The target was a DUF4129 domain-containing protein from Deinococcus.

Target sequence: RPALAFVRRRALPPDPALLALHDLSTRLRLPRGPGETPTAYAERAAAHSPQQAPLLRDIARRFNALRYGPQASPEELRQLQALVRQVRRTERT

Starting antibody Fv, numbered sequentially along each chain: VH: EVKLDETGGGLVQPGRPMKLSCVASGFDFSIYFMNWVRQSPEKGLEWVAQIFSGPYVTETYYSDSVKGRFTISRDDSKSSVYLQMNNLRVEDMGIYYCTGSKNNKNYWGQGTSVTVSS VL: DVVMTQTPLSLPVSLGDQASISCRSSQSLYLYGFGDALRWYLQKPGQSPKVLIYKASNRDSGVPDRFSGSGSGTDFTLKISRVEAEDLGVYFCSQDIEYPYTFGGGTKLEIK

Here is the predicted structure of the unmutated complex.
């Protein structure tokens, strides 16, 4: 089973940073558009939820640093996840 | 250049409190995740607690063995991290290290000794 | 909790020998987009641990190239190509993929 174990490890779960961004969109009931950058999404989300605008912009900045910055680490990912958990859920429509 | 300097250790009786301090220099303390890690002959290296950096999130995390008894805190204006240890037990004794991490950098202090004995 | 198992516990060597230290985790340390969340440390006598390797295979700055890390998932190895006196001490591995962060039990590199 060594070869199967190796193949199974290569088929790991989806990108956890993208999962965090998806969780954000779910909390806000505001889907991210095709090709919409995290920064652009954060601005649109800020208009949707103005009281949380600074938090939403910080989430986008940290997502971009995590994915496009010089180094990523598990701690930065956990901090991104923690920021998303602080986002107030949008109530029922 | 990078320095983490732990103080506050010593001898304490079981059930009593103790507070550890760690002063940092040589790096931008305010953006670093800070931890306490302890070392004993019986259990080796054990992670104790972590506190996040940043203005919107100051989450703290604890090992199960200290949860409810220990509190990690930080004061960025003093470049310092603290560990308040309440209701100390014999199994808490060891050398306590202050550690900091950011972008795969990981710094350790020299440690401060905590002896829990009646 | 992620259990980190190091072997051997003690590794007696002669100066100039190659040394090899194993670290195994009870679950995968792989994190998509990051790699393997494994560090190696050396604790020299009377000192605190110091990072040698991060992300399983990356040498920290200032670490000699005789140190190399390899492995992925659950099985990791630290090799020292030619042991020098300054390499003696206790080597630890660690994971930081999930709480609680955990360390291996250590491997003492010592002279025969």
């Amino acid at each position: 089973r060594p070869a199967l174990a190796f193949v199974r490890r290569r088929a790991l779960p989806p990108d956890p940073a993208l999962l965090a961004l998806h969780d954000l969109s779910t909390r806000l009931r505001l889907p991210r558009g095709p090709g919409e950058t995290p920064t652009a999404y954060a601005e649109r989300a800020a208009a949707h939820s103005p009281q949380q605008a600074p938090l939403l912009r910080d989430i986008a900045r940290r997502f971009n640093a995590l994915r496009y910055g010089p180094q990523a680490s598990p701690e930065e990912l956990r901090q991104l996840q923690a920021l998303v958990r602080q986002v107030r859920r949008t109530e029922r429509t | 250049e990078v320095k983490l300097d732990e103080t506050g250790g010593g001898l304490v009786q079981p059930g009593r409190p103790m507070k550890l301090s760690c002063v940092a220099s040589g790096f931008d303390f305010s953006i670093y995740f800070m931890n306490w890690v302890r070392q004993s002959p019986e259990k080796g290296l054990e992670w104790v607690a972590q506190i996040f950096s940043g203005p919107y999130v100051t989450e703290t995390y604890y090992s199960d063995s200290v949860k409810g008894r220990f509190t990690i805190s930080r004061d960025d204006s003093k470049s310092s991290v603290y560990l308040q240890m309440n209701n100390l037990r014999v199994e808490d004794m060891g050398i306590y290290y202050c550690t900091g991490s950011k972008n795969n950098k990981n710094y350790w202090g020299q440690g401060t000794s905590v002896t829990v004995s009646s | 909790d992620v259990v980190m198992t190091q072997t051997p516990l003690s590794l007696p060597v002669s100066l100039g020998d190659q040394a090899s230290i194993s670290c195994r985790s009870s679950q995968s340390l792989y994190l998509y987009g990051f790699g393997d969340a494994l560090r190696w440390y050396l604790q020299k006598p009377g000192q605190s641990p110091k990072v040698l390797i991060y992300k399983a295979s990356n040498r920290d700055s200032g670490v000699p190239d005789r140190f190399s890390g390899s492995g992925s998932g659950t099985d990791f190895t630290l090799k020292i190509s030619r042991v020098e006196a300054e390499d003696l001490g206790v080597y630890f591995c660690s994971q930081d993929i999930e709480y609680p962060y955990t360390f291996g039990g250590g491997t003492k590199l010592e002279i025969k």

All structures and binding effects described here were inferred by computation, not observed in experiments.

The first variant made the light-chain change Y32G, at a CDR-L1 tyrosine that rested against target Asp15 and Pro16. It ranked worse than the starting design. The complex could not be modelled reliably, but glycine has no side chain and presumably left this target loop uncovered.

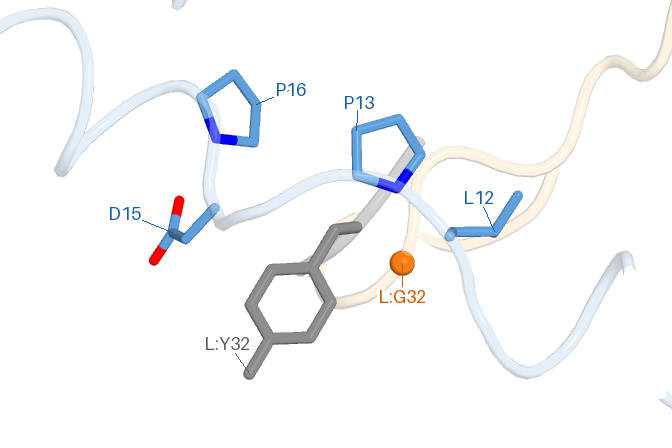
Light-chain Y32G laid onto the earlier design's pose, with the old side chain in gray, the new residue in orange and target Leu12, Pro13, Asp15 and Pro16 in blue. In every panel, a dashed line is a polar contact in that particular model; the text goes by what most predictions agree on, which may be fewer bonds.

Heavy-chain N104S shortened a CDR-H3 asparagine that only grazed target Gln71 and Ala72. The modelled interface improved, and this variant became the running best. Ser104 lay against target Gln71, and their backbones formed a hydrogen bond. The smaller side chain probably let the two loops approach closely enough to pair.

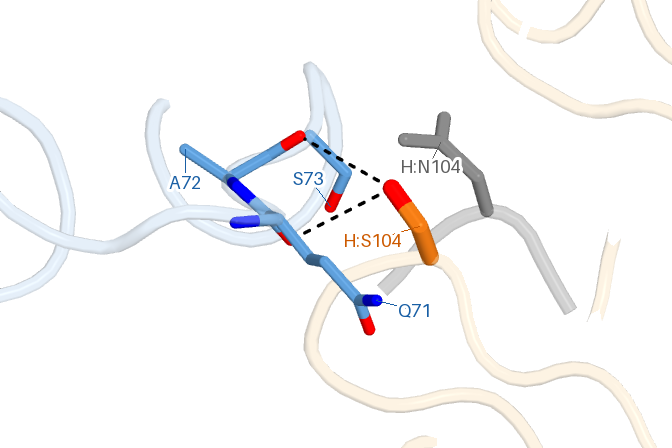
Heavy-chain N104S beside target Gln71, Ala72 and Ser73.

In CDR-H2, heavy-chain E59F replaced a glutamate that formed a salt bridge with target Arg85. The result was a predicted loss. The ring covered target Ala82, Leu83 and Gln86, but heavy-chain Val57 left target Leu83, and light-chain Tyr54 lost a hydrogen bond to target Gln71. In this background, the new packing apparently did not repay what was given up.

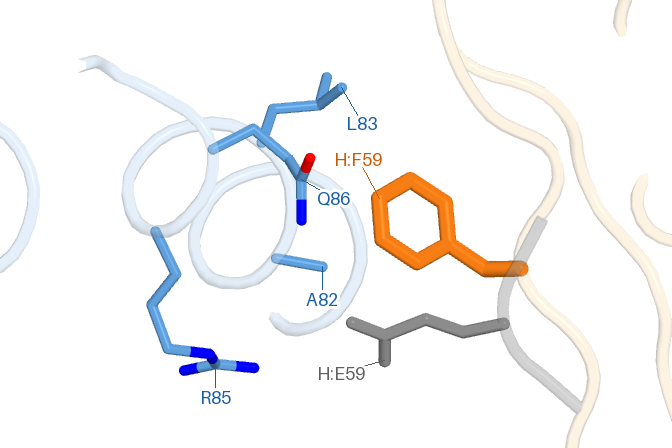
Heavy-chain E59F with target Ala82, Leu83, Arg85 and Gln86.

Light-chain Y99E put an acid in place of the CDR-L3 tyrosine lying against target Arg78. The modelled interaction got much weaker, and no dependable pose emerged. Although glutamate can pair with arginine, the opposite charge seemed a poor substitute for a flat aromatic surface.

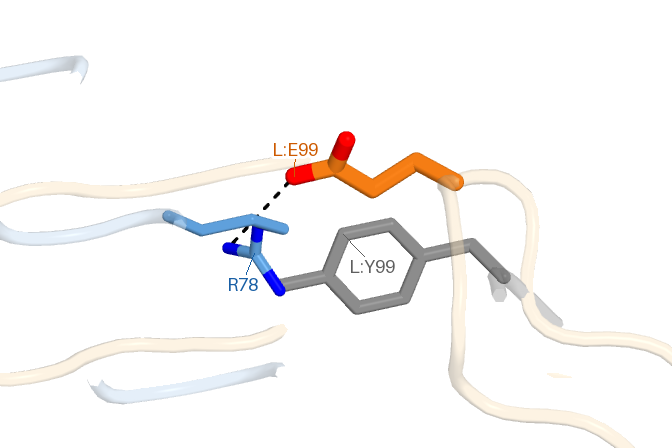
Light-chain Y99E beside target Arg78.

The next variant combined heavy-chain F52M with light-chain L31I/Y32K/F34Y. Heavy-chain Phe52 had touched target Arg78, Gln79 and Ala82. On the light chain, Leu31 had met target Pro74 and Leu77; Tyr32, target Leu12, Asp15 and Pro16; and Phe34, target Leu66, Ala72, Ser73 and Leu77. The variant ranked far worse than the running best. Its placement on the target was uncertain, and no single change could be blamed.

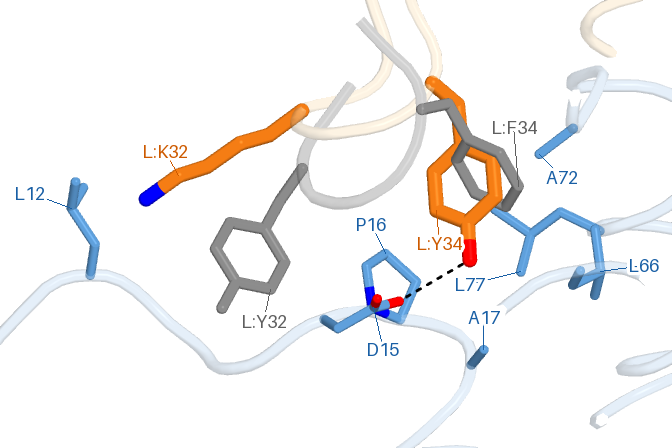
Light-chain Y32K/F34Y with target Leu12, Asp15, Pro16, Ala17, Leu66, Ala72 and Leu77.

Heavy-chain N103V altered a CDR-H3 residue that touched target Gln71 and made a backbone hydrogen bond to target Glu76. The modelled interface deteriorated. Valine kept the Gln71 contact without the bond, while heavy-chain Lys102 and Val57 lost their packing against target Glu76 and Gln86, respectively. A side chain branched so near the backbone may have distorted the loop.

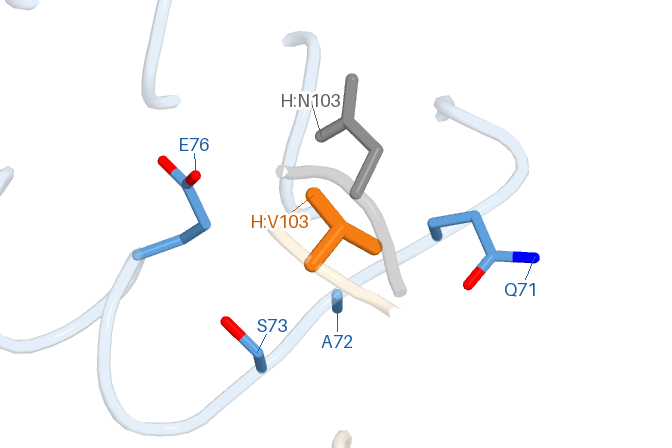
Heavy-chain N103V with target Gln71, Ala72, Ser73 and Glu76.

Heavy-chain S53P replaced a CDR-H2 serine that hydrogen-bonded to target Gln79 through both backbone and side chain. A predicted gain made this the running best. Proline only brushed Gln79, heavy-chain Lys102 lost its salt bridge with target Glu76, and light-chain Leu31 left target Leu77. The contacts did not explain the gain, though proline may have stiffened the loop in a useful shape.

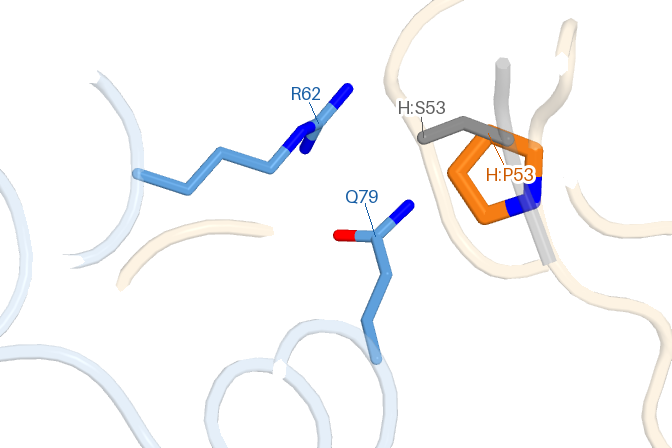
Heavy-chain S53P near target Arg62 and Gln79.

Heavy-chain Y56E was then tried with light-chain Y32N/A37W/Y99Q. Heavy-chain Tyr56 had covered target Pro54, Leu55, Asp58 and Leu83. Light-chain Tyr32 had touched target Pro13, Asp15 and Pro16, while light-chain Ala37 and Tyr99 had met target Pro74 and Arg78, respectively. The predicted loss was large.

Heavy-chain Glu56 retained only target Leu55, and light-chain Gln99 scarcely reached target Arg78. Light-chain Asn32 hydrogen-bonded to the backbone of target Pro13, and light-chain Trp37 spread over target Ala72, Ser73 and Pro74. Removing three aromatic rings and placing an acid near target Asp58 plausibly outweighed these additions.

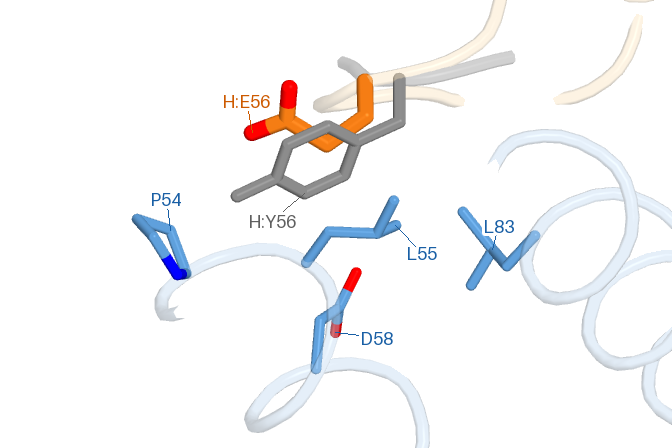
Heavy-chain Y56E with target Pro54, Leu55, Asp58 and Leu83.

Heavy-chain Y56T, on its own, exchanged that same tyrosine over target Pro54, Leu55, Asp58 and Leu83 for threonine. The ranking was essentially unchanged, and the running best kept its tyrosine. Threonine held on to Leu55 and Leu83 and hydrogen-bonded to Asp58, so a polar bond may have compensated for the smaller surface.

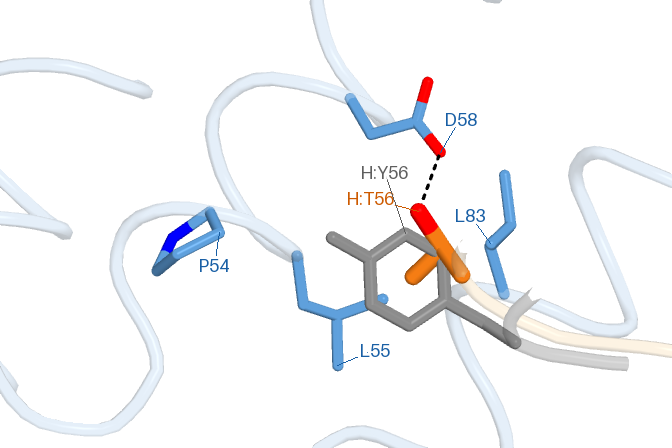
Heavy-chain Y56T with target Pro54, Leu55, Asp58 and Leu83.

Heavy-chain F52V changed the CDR-H2 phenylalanine that lay across target Arg78 and Gln79. The modelled interface deteriorated sharply. Valine reached only Gln79, and light-chain Lys55 lost its hydrogen bond to the backbone of target Ala72. The ring's breadth was probably needed to span the two long target side chains.

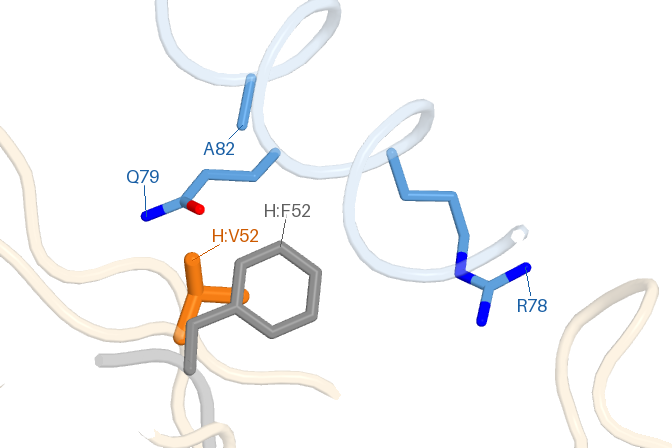
Heavy-chain F52V beside target Arg78, Gln79 and Ala82.

Another variant joined heavy-chain Y56T/E59F/N106Q to light-chain D36N. Heavy-chain Tyr56 had occupied the patch around target Asp58, and heavy-chain Glu59 had paired with target Arg85; the other two residues had no persistent target contact. The modelled interaction got stronger, and all four changes entered the running best.

Heavy-chain Thr56 touched target Pro54 and hydrogen-bonded to target Asp58, while heavy-chain Phe59 covered target Ala82, Leu83 and Gln86. Heavy-chain Gln106 and light-chain Asn36 still made no lasting contact, but light-chain Leu31 now reached target Pro16. Since E59F alone had ranked worse and Y56T alone had been neutral, the gain presumably arose from their combination or from indirect effects of the other two changes.

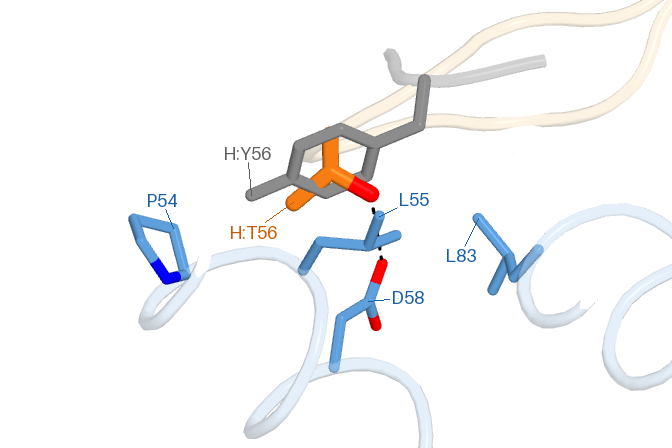
Heavy-chain Y56T in the combined variant, with target Pro54, Leu55, Asp58 and Leu83.

Heavy-chain F59V replaced the newly installed ring on target Ala82, Leu83 and Gln86. This variant ranked worse. Valine made only a glancing contact with Ala82, and light-chain Leu31 lost target Pro16. Valine was likely too short to reach along this helix, despite being hydrophobic.

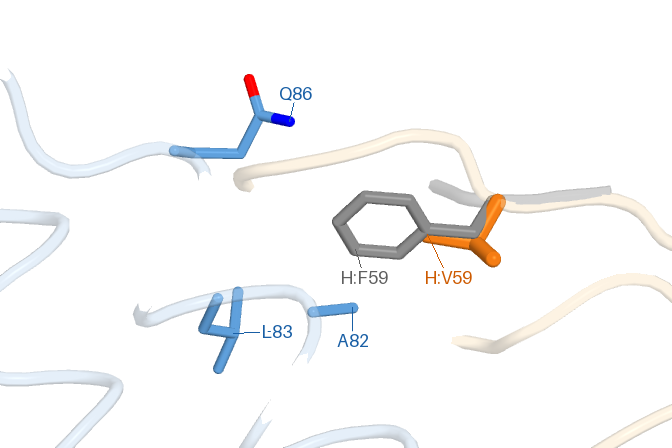
Heavy-chain F59V with target Ala82, Leu83 and Gln86.

Light-chain Y32F removed the hydroxyl from the tyrosine then resting on target Pro13, Pro14 and Asp15. The modelled interaction stayed about as strong, and the change was not carried forward. Phenylalanine still met Pro14 and Asp15. Together with the glycine result, this suggested that the ring mattered more than its hydroxyl.

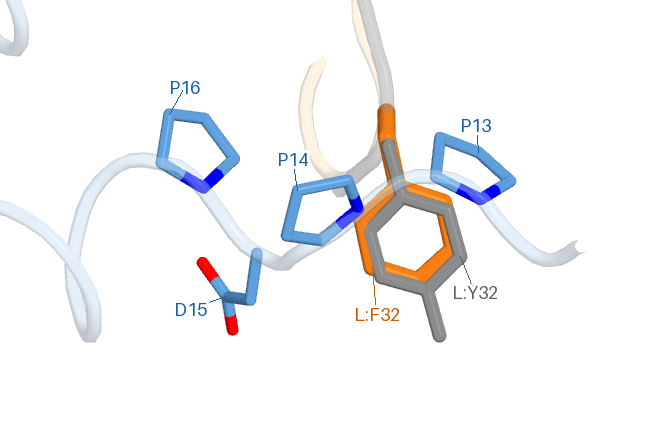
Light-chain Y32F beside target Pro13, Pro14, Asp15 and Pro16.

Heavy-chain F59L came with light-chain Y32G/Y54D/Y99K. The phenylalanine had covered target Ala82, Leu83 and Gln86, and the three tyrosines had touched, in order, the target's Pro13 to Asp15 stretch, Gln71 and Arg78. A predicted loss followed. Heavy-chain Leu59 kept only target Ala82, light-chain Gly32 grazed target Pro16, and light-chain Asp54 and Lys99 found no stable partners. Heavy-chain Ser104 also let go of target Gln71. The cost may have been spread over several missing rings.

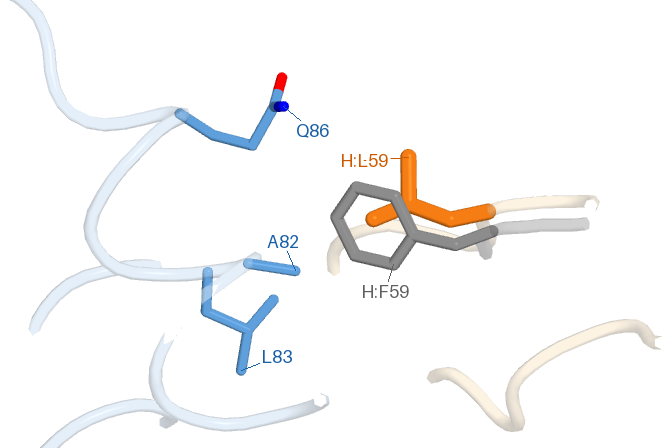
Heavy-chain F59L with target Ala82, Leu83 and Gln86.

Heavy-chain F33H was paired with light-chain F34S/Y54H/Y99H. Heavy-chain Phe33, in CDR-H1, had lain on target Glu75, Glu76 and Gln79, and light-chain Phe34 on target Pro16, Leu66, Ala72, Ser73 and Leu77. Light-chain Tyr54 and Tyr99 had met target Gln71 and Arg78, respectively. The modelled interaction got weaker.

Heavy-chain His33 touched target Glu75 and hydrogen-bonded to target Gln79, while light-chain Ser34 kept only target Ala72, bonding to its backbone. The light-chain histidines made little or no contact, and CDR-H3 lost hydrogen bonds to target Gln71 and Glu76. The new polar bonds apparently could not replace broad nonpolar packing.

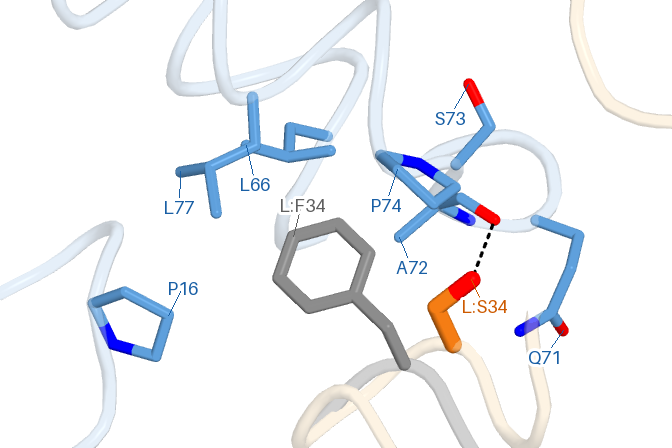
Light-chain F34S with target Pro16, Leu66, Gln71, Ala72, Ser73, Pro74 and Leu77.

Heavy-chain F59Y/S101H/K102R was combined with light-chain I97A. On the heavy chain, Phe59 had covered target Ala82, Leu83 and Gln86, Ser101 had hydrogen-bonded to target Glu75, and Lys102 had sat near the similarly charged target Arg62. Light-chain Ile97 had made a backbone hydrogen bond to target Arg78. The variant ranked far worse.

The antibody shifted, taking heavy-chain Tyr59 to target Asp58, Arg62, Gln79 and Leu83. Heavy-chain His101 and light-chain Ala97 preserved their predecessors' bonds, and heavy-chain Arg102 formed a salt bridge with target Glu76. However, heavy-chain Phe33, Gln50 and Phe52 lost target Gln79, Glu75 and Arg78, respectively. Added bulk may have displaced these central contacts.

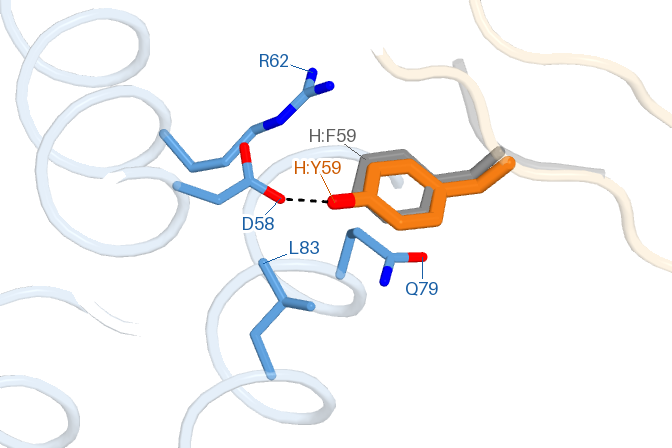
Heavy-chain F59Y, with the old binder laid onto the new pose, beside target Asp58, Arg62, Gln79 and Leu83.

Heavy-chain F59N accompanied light-chain Y32F/Y54K/E98H. Heavy-chain Phe59 had rested on target Ala82, Leu83 and Gln86. On the light chain, Tyr32 had touched target Pro13 to Asp15, Tyr54 had met target Gln71, and Glu98 had skimmed target Arg78. The modelled interface deteriorated. Light-chain Phe32 covered target Pro13 to Pro16, and light-chain His98 remained peripheral. Heavy-chain Asn59 hardly reached target Ala82, and light-chain Lys54 had no consistent partner. With Y32F neutral alone, the missing rings at these last two positions were the likelier causes.

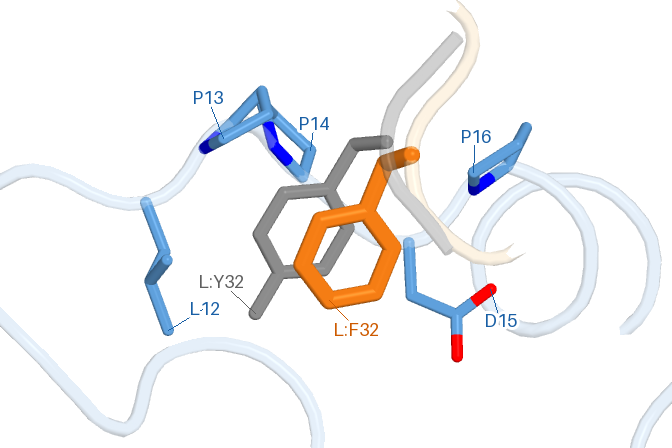
Light-chain Y32F with target Leu12, Pro13, Pro14, Asp15 and Pro16.

The best design overall carried heavy-chain S53P/Y56T/E59F/N104S/N106Q and light-chain D36N. It ranked far better than the start, and its interface was predicted with confidence.

Final sequence: VH: EVKLDETGGGLVQPGRPMKLSCVASGFDFSIYFMNWVRQSPEKGLEWVAQIFPGPTVTFTYYSDSVKGRFTISRDDSKSSVYLQMNNLRVEDMGIYYCTGSKNSKQYWGQGTSVTVSS VL: DVVMTQTPLSLPVSLGDQASISCRSSQSLYLYGFGNALRWYLQKPGQSPKVLIYKASNRDSGVPDRFSGSGSGTDFTLKISRVEAEDLGVYFCSQDIEYPYTFGGGTKLEIK

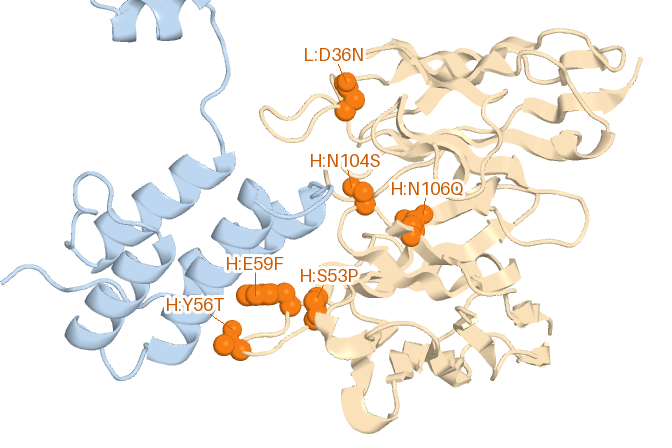
The whole final complex, with the target in pale blue, the binder in pale orange and the side chains that differ from the start as orange spheres.

Against this target, the predictions favored aromatic side chains around the helix bearing Glu75, Arg78 and Gln79. The evidence was clearest for heavy-chain Phe52 and light-chain Tyr99, both against target Arg78, where single changes to valine and glutamate, respectively, brought large predicted losses. Light-chain position 32 accepted either tyrosine or phenylalanine against the loop around target Asp15. Once the accompanying changes were present, heavy-chain position 59 did best with phenylalanine across target Ala82, Leu83 and Gln86. Heavy-chain Phe33 and light-chain Phe34 and Tyr54 also appeared worth keeping, though they were only changed in groups.

Elsewhere on the heavy chain, the predictions favored a small serine at 104 beside target Gln71, asparagine over valine at 103, and proline at 53, with either tyrosine or threonine at 56 beside target Asp58. They disfavored trading the other interface rings for short or charged side chains. They also gave little reason to chase the salt bridge from heavy-chain position 102 to target Glu76, which vanished during a predicted gain and returned in several variants that ranked worse.